The target is a NIPSNAP family protein from Lysobacter.

Target sequence: MPHSQRLIQIRTYQLVPDARDPFHRAFVDEAVPMLRRWQHEIVAFGPSPHAGDAYFLIRAYDDLDDLNARQDAFYGSPEWRQGPRERVLAMIRHYQDAVLWASPETLDDLRRRNPGDAAPTG

Starting nanobody, numbered sequentially along its chain: QVQLVESGGGLVQPGGSLRLSCAASGFSLTSASTTWVRQAPGKGPEWIAVIGGGGKIIRTDSTKGRFTISRDNAKNTLYLQMTSLKPEDTALYYCAKNEPGFKGSYYRGPGTQVTVSS

Here is the predicted structure of the unmutated complex.
Amino acid sequence: MPHSQRLIQIRTYQLVPDARDPFHRAFVDEAVPMLRRWQHEIVAFGPSPHAGDAYFLIRAYDDLDDLNARQDAFYGSPEWRQGPRERVLAMIRHYQDAVLWASPETLDDLRRRNPGDAAPTG
Amino acid sequence: QVQLVESGGGLVQPGGSLRLSCAASGFSLTSASTTWVRQAPGKGPEWIAVIGGGGKIIRTDSTKGRFTISRDNAKNTLYLQMTSLKPEDTALYYCAKNEPGFKGSYYRGPGTQVTVSS
Repeated sequence: MPHSQRLIQIRTYQLVPDARDPFHRAFVDEAVPMLRRWQHEIVAFGPSPHAGDAYFLIRAYDDLDDLNARQDAFYGSPEWRQGPRERVLAMIRHYQDAVLWASPETLDDLRRRNPGDAAPTG
Repeated sequence: QVQLVESGGGLVQPGGSLRLSCAASGFSLTSASTTWVRQAPGKGPEWIAVIGGGGKIIRTDSTKGRFTISRDNAKNTLYLQMTSLKPEDTALYYCAKNEPGFKGSYYRGPGTQVTVSS
């Protein structure tokens, strides 16, 4: 039967005042394309509707080792560290992660509802 | 104290092979992700491959399968096996480790030079 469950990381951000629009632009224009080149599966991202300084990012992985390896590779990468890192960090007051198993169907639904850069056709 | 020291670089002819080593101390390779990165003169750094603490390997497409990351846990040593070397592979090669987390610290070694020239 299905052994296709995915480990998802839900990262939530609290941003500094007035930073959500420029943060979203940095994500759409720089961070999301970069994450995809680094073979991260982006499920959904965007402003969170409950507060003007709230933002979220959902990524999917095979398991915790896969999550750690891909994230350590990306966040330690020269491309990230010499690119948008400092600008992005300056907009974040703090963030928190939740990590949980999810079905492919749940991921598909989240992708269809993605307020960020969802799949272009569908 | 985290320390990473690379070795095994040198001058090699096109088509040749080299194995680079990265001796790690101050942490276990089985408890962290470690990467190989290269930087050619006048260019930005380029990641090559990562191996996670649990053994997951992710490689860049740009080397087209010519480079293989591995490790020896008993020696706490990371390796990069390079084959079919080309002049464009000429670079300073170094290994790196992040502390966990979005804002974690970055550790790297001084690197070992690889020069591919006829």

All structures and binding outcomes here are computer predictions, not measurements.

## Design 1

Problem: What happens when the binder takes G54K in CDR2 and F102L in CDR3?

Solution: Predicted binding is stronger, and both mutations are kept. Like Phe102, Leu102 rests against the target's Tyr75, Leu89 and Tyr95. It gives up packing with Arg11, Trp80 and Ile92, and its backbone hydrogen bond moves from Tyr95 to Trp80. The binder's Lys54 adds packing with target Asp65. This design alone cannot tell us which mutation helps.

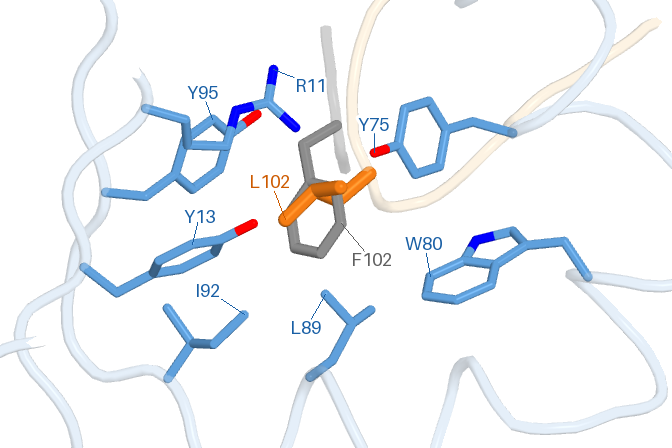
F102L, with the old side chain gray, the new one orange, and target residues including Tyr75, Trp80 and Tyr95 blue. Each close-up shows one of several predicted models, with close polar atoms joined by dashes; the text goes by what most predictions agree on, which may be fewer bonds.

## Design 2

Problem: How does CDR3 respond to G101V with Y106D?

Solution: The predicted effect is strongly negative. Before, the binder's Gly101 grazes target Tyr75 and Tyr95, while its Tyr106 leans on target Arg81. The variant cannot be placed reliably. Valine may restrict the loop, or the aromatic ring may be missed.

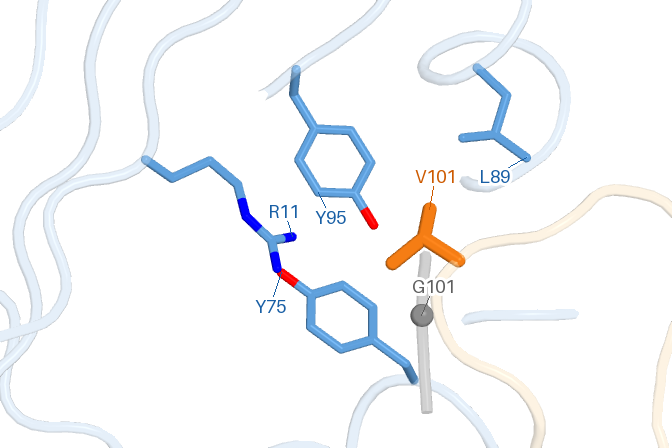
G101V beside the target's Tyr75, Leu89 and Tyr95.

## Design 3

Problem: Does it matter if leucine becomes its isomer, in L102I?

Solution: It does: predicted binding is weaker. Ile102 still meets target Leu89 and Tyr95 but leaves Tyr75, and its backbone bonds to Arg85 and Tyr95 instead of Trp80. The binder's Lys103 also loses its backbone bond to target Arg85. Branching next to the backbone probably changes how the loop sits.

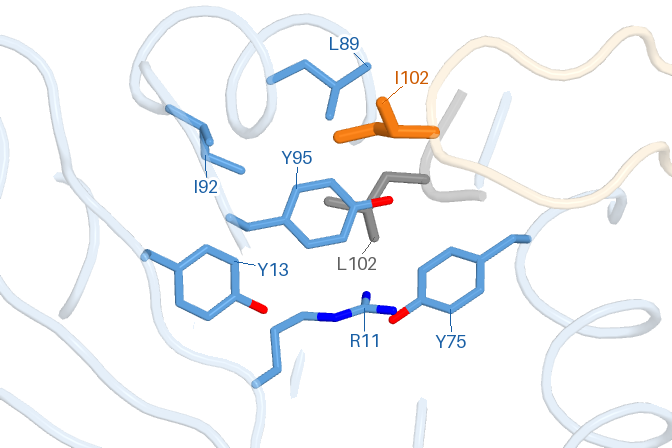
L102I among the target's Tyr75, Leu89 and Tyr95.

## Design 4

Problem: What does K103L do, one position along?

Solution: Its predicted effect is negative. The backbone of Lys103 hydrogen-bonds to target Arg85, whereas Leu103 only brushes Arg85 and Leu89. The bond from binder Leu102 to target Trp80 goes too, suggesting that lysine helps position the surrounding backbone.

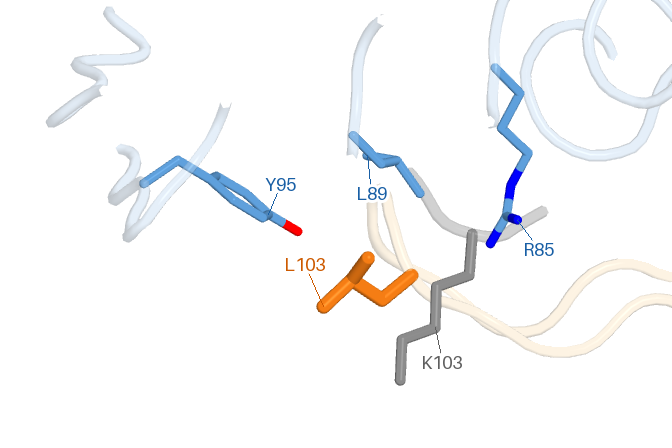
K103L near the target's Arg85, Leu89 and Tyr95.

## Design 5

Problem: What follows from adding a long, charged side chain with G104K?

Solution: Predicted binding becomes much weaker. Gly104 makes a backbone hydrogen bond to target Arg81, and with lysine no dependable binding arrangement emerges. This position may need glycine's small size or its freedom of backbone angles.

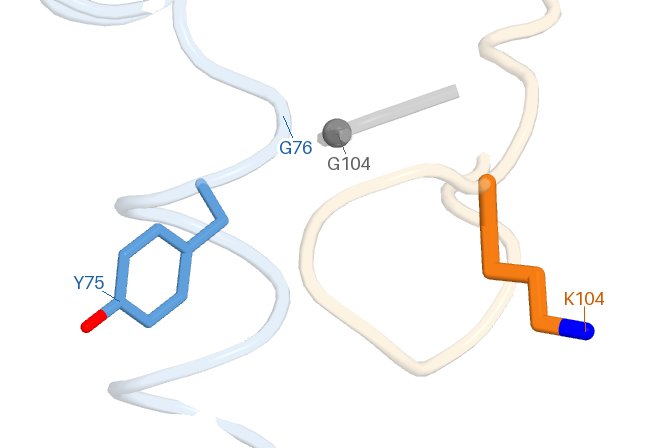
G104K laid onto the earlier design's pose, near the target's Tyr75 and Gly76.

## Design 6

Problem: What if K54G returns glycine to CDR2?

Solution: The predicted effect is positive, making this the best design so far. Gly54 keeps the backbone bond to target Asp65 without lysine's packing. Meanwhile the binder's Ser33 and Lys56 gain packing with target Asp72 and Ala69, respectively. Only F102L now separates this design from the start, so the gain in design 1 belongs to leucine.

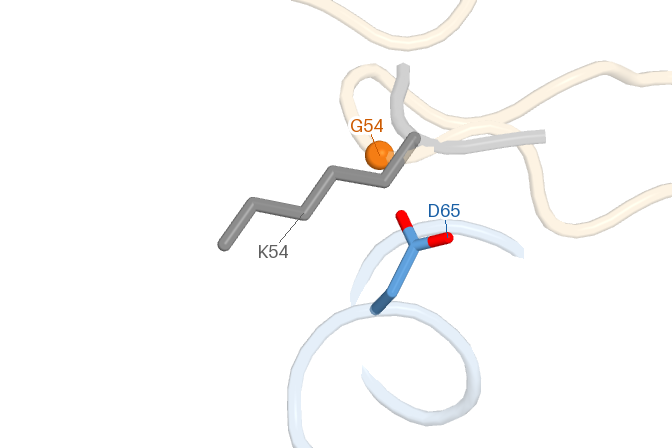
K54G beside the target's Asp65.

## Design 7

Problem: How does the small, polar side chain of K103N fare?

Solution: Predicted binding is far weaker. Lys103 here has backbone bonds to target Arg81 and Arg85, while Asn103 merely skims Arg85 and Leu89. The backbone of binder Leu102 switches from target Trp80 to Tyr95. Polarity alone apparently cannot replace lysine's length or charge.

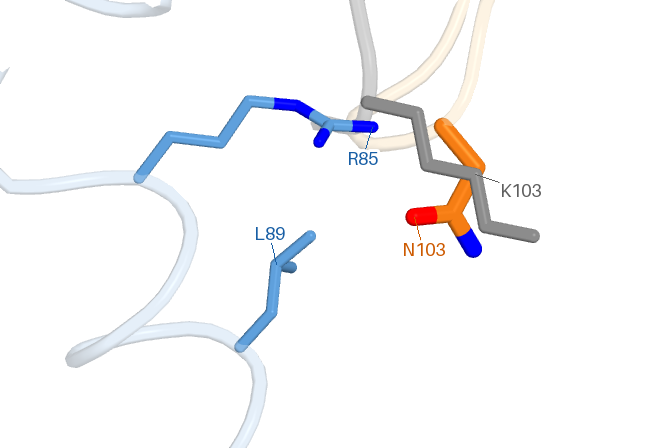
K103N next to the target's Arg85 and Leu89.

## Design 8

Problem: What comes of putting aromatic rings into CDR2 with G52Y and G54F?

Solution: The pair has a large negative predicted effect. Gly52 lies lightly against target Asp65 and Ala69, and Gly54 bonds to Asp65 through its backbone. The variant's placement is uncertain, but either ring could crowd this close approach to the helix.

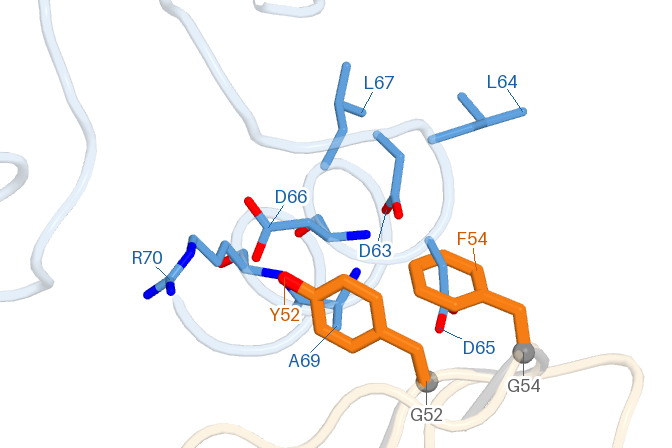
G52Y and G54F laid onto the earlier design's pose, by the target's Asp65, Asp66 and Ala69.

## Design 9

Problem: And if the same loop takes G54H and K56Y?

Solution: Predicted binding is much weaker. In the best design so far, both positions make backbone bonds to target Asp65, and Lys56 forms a salt bridge with target Asp66. Tyrosine cannot supply that charge, a plausible cost, though the variant yields no trustworthy pose and histidine may share the blame.

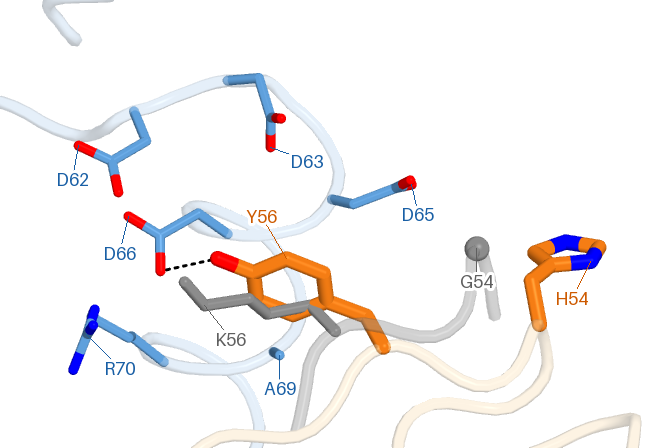
K56Y and G54H near the target's Asp65, Asp66 and Arg70.

## Design 10

Problem: What is the effect of trading an amide for a nonpolar group with N98V, in CDR3?

Solution: Predicted binding strengthens, and Val98 is carried forward. Both side chains sit against target Asp72. Elsewhere, the binder's framework Trp47 gains packing with target Gly76, Ser77 and Pro78, while its Gly55 loses a backbone bond to target Asp65. Valine may let the binder settle differently, though its own contacts do not explain the gain.

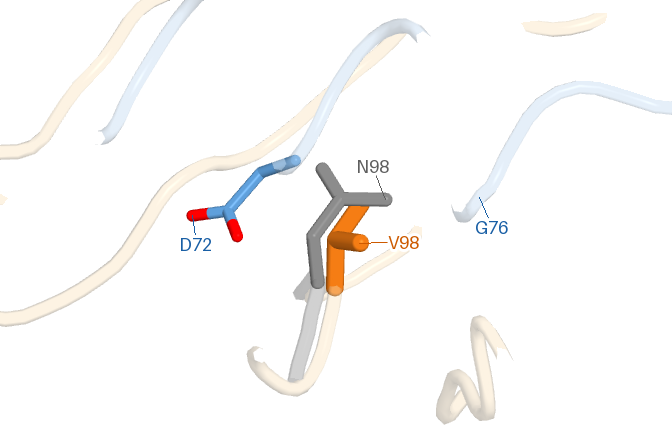
N98V beside the target's Asp72 and Gly76.

## Design 11

Problem: What does lengthening a polar side chain with S105Q do?

Solution: The predicted effect is about neutral, so Ser105 stays. Serine and glutamine both make only glancing contact with target Arg81, suggesting that neither contributes much.

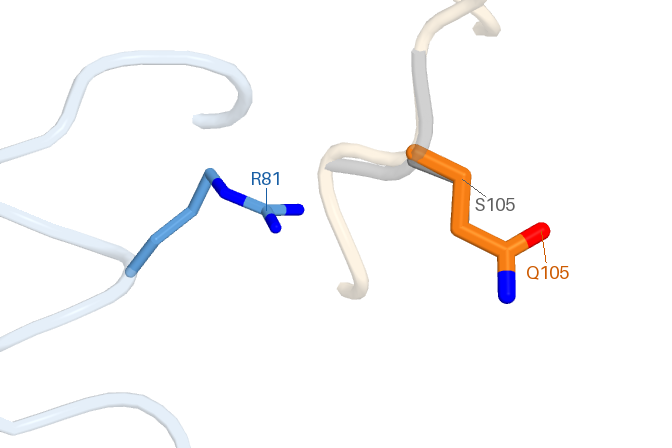
S105Q near the target's Arg81.

## Design 12

Problem: How do I58L in CDR2 and L102M in CDR3 fare together?

Solution: Their predicted effect is positive, and both join the best design so far. Met102 retains leucine's contacts, including the backbone bond to target Trp80. It adds packing with target Arg11, Trp80 and Ile92, plus a backbone bond to Tyr95. Leu58 keeps isoleucine's contact with target Ala69 and Arg70 but not Ala73. Flexible methionine plausibly fills the pocket more fully, although neither mutation is tested alone.

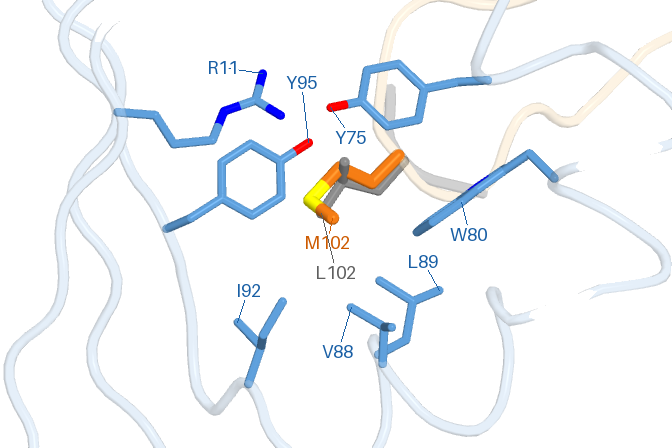
L102M among the target's Arg11, Tyr75, Trp80, Leu89, Ile92 and Tyr95.

## Design 13

Problem: What should we expect from L58H with G101P?

Solution: Far weaker predicted binding results. Histidine replaces a leucine nestled against target Ala69 and Arg70, and proline constrains the backbone just before binder Met102. Either could disturb the fit, and there is no reliable pose to help decide.

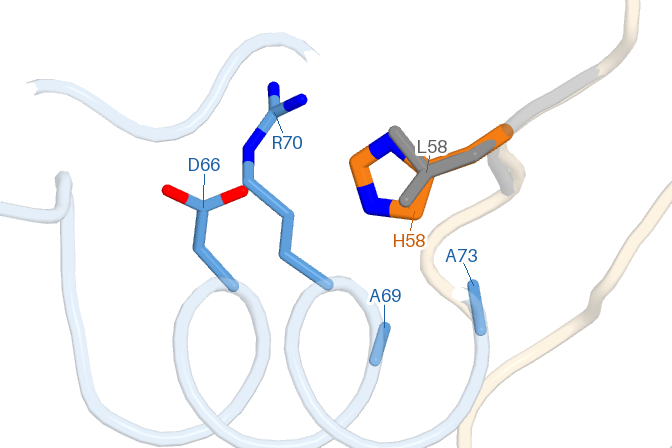
L58H laid onto the earlier design's pose, beside the target's Ala69, Arg70 and Ala73.

## Design 14

Problem: Where do V50P in CDR2 and M102W lead?

Solution: The predicted effect is strongly negative. Pro50 touches target Ala73 as valine does. Trp102 hydrogen-bonds to target Arg85 and Tyr95, but loses methionine's contacts with Arg11, Trp80 and Ile92. The rigid ring may fit poorly, or proline may strain the binder's backbone.

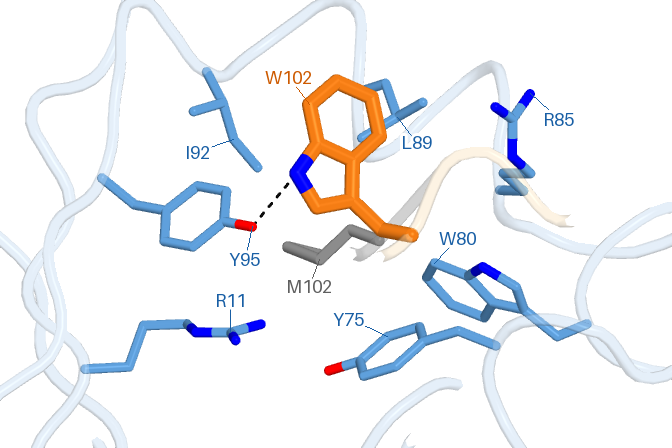
M102W with the target's Trp80, Arg85, Leu89 and Tyr95.

## Design 15

Problem: What about tyrosine in both loops, with G54Y and M102Y?

Solution: Predicted binding weakens sharply. Tyr54 engages target Asp65 more closely than glycine now does, but Tyr102 keeps only target Leu89 and Tyr95 as partners. The binder's Lys103 and Gly104 lose their backbone bonds to target Arg85 and Arg81. The CDR3 losses may dominate, though the mutations are not separated.

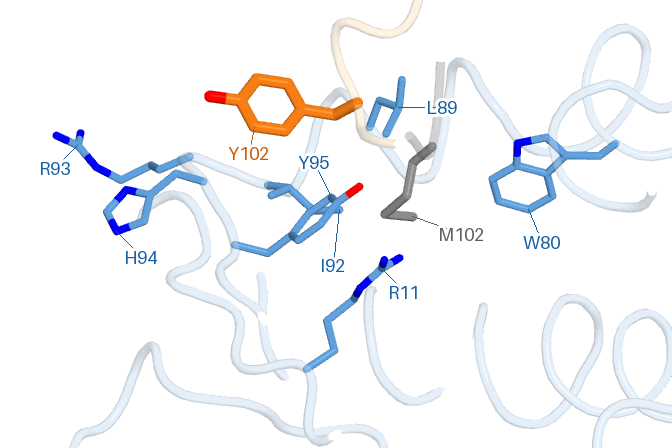
M102Y near the target's Trp80, Leu89, Ile92 and Tyr95.

## Design 16

Problem: What does G101Y do on its own?

Solution: It has a large negative predicted effect. Like glycine, Tyr101 hardly meets target Tyr75 and Tyr95. Yet binder Met102 loses target Ile92 and trades its backbone bond to Trp80 for one to Arg85, which binder Lys103 releases. Glycine probably permits the loop shape its neighbours need, consistent with designs 2 and 13.

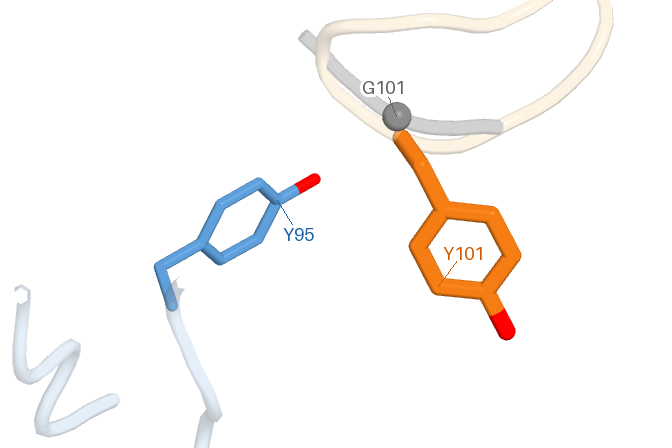
G101Y beside the target's Tyr95.

## Design 17

Problem: How does K103L behave with methionine now next door?

Solution: Predicted binding is much weaker. Leu103 reaches target Leu89 but lacks lysine's backbone bond to Arg85, and a backbone bond from binder Met102 shifts from target Trp80 to Arg85. The added hydrophobic contact seems not to repay that rearrangement.

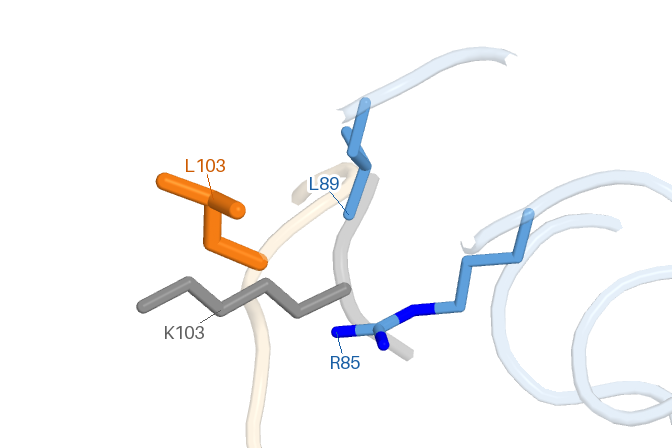
K103L alongside the target's Arg85 and Leu89.

## Design 18

Problem: What happens when CDR1 takes S33D?

Solution: The predicted effect is negative, so serine stays. Ser33 hydrogen-bonds to target Asp72. Asp33 still touches that residue but loses the bond and brings like charges together, which probably costs it through repulsion.

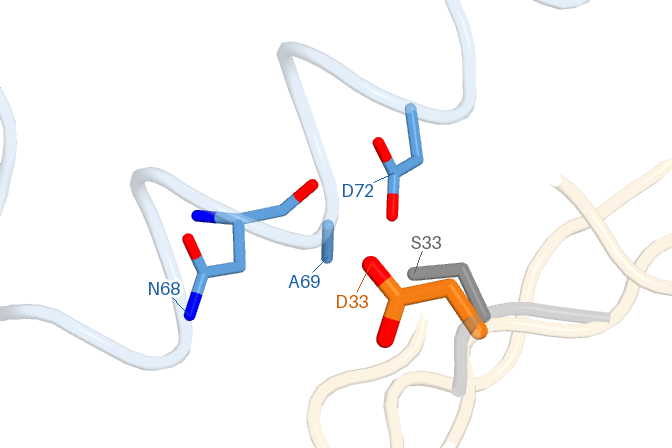
S33D near the target's Asn68, Ala69 and Asp72.

## What the predictions favor

The best overall is design 12, carrying I58L, N98V and F102M relative to the start, with far stronger predicted binding and a confidently modelled interface.

Final sequence: QVQLVESGGGLVQPGGSLRLSCAASGFSLTSASTTWVRQAPGKGPEWIAVIGGGGKILRTDSTKGRFTISRDNAKNTLYLQMTSLKPEDTALYYCAKVEPGMKGSYYRGPGTQVTVSS

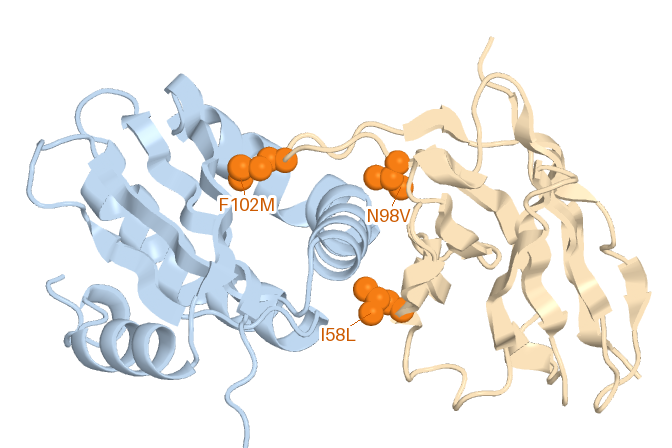
The final complex, with the target pale blue, the binder pale orange and side chains that differ from the start as orange spheres.

The predictions favor a flexible, nonaromatic hydrophobic side chain at binder position 102, in the target pocket formed by Arg11, Tyr75, Trp80, Leu89, Ile92 and Tyr95. Leucine beats phenylalanine and isoleucine, and methionine appears in the best design. Phenylalanine packs with the same residues as methionine, so the backbone bond to target Trp80 looks like a better sign of fit than packing alone. Around that position, the predictions favor the binder's Gly101, Lys103 and Gly104, which appear to hold the loop against target Arg81 and Arg85, with binder Tyr106 also resting on Arg81.

Along the target helix from Asp65 to Ala73, the favored binder offers a neutral hydrogen-bonding Ser33 and a nonpolar Val98 to target Asp72, a positive Lys56 to target Asp66, and aliphatic side chains at its positions 50 and 58. It keeps glycine at 54.

The predictions argue against an acid at binder position 33, leucine or asparagine at 103, and added bulk at 101 or 104. Aromatic rings in CDR2, prolines at 50 or 101, and tryptophan or tyrosine at 102 also look unfavorable, although that evidence comes only from paired mutations.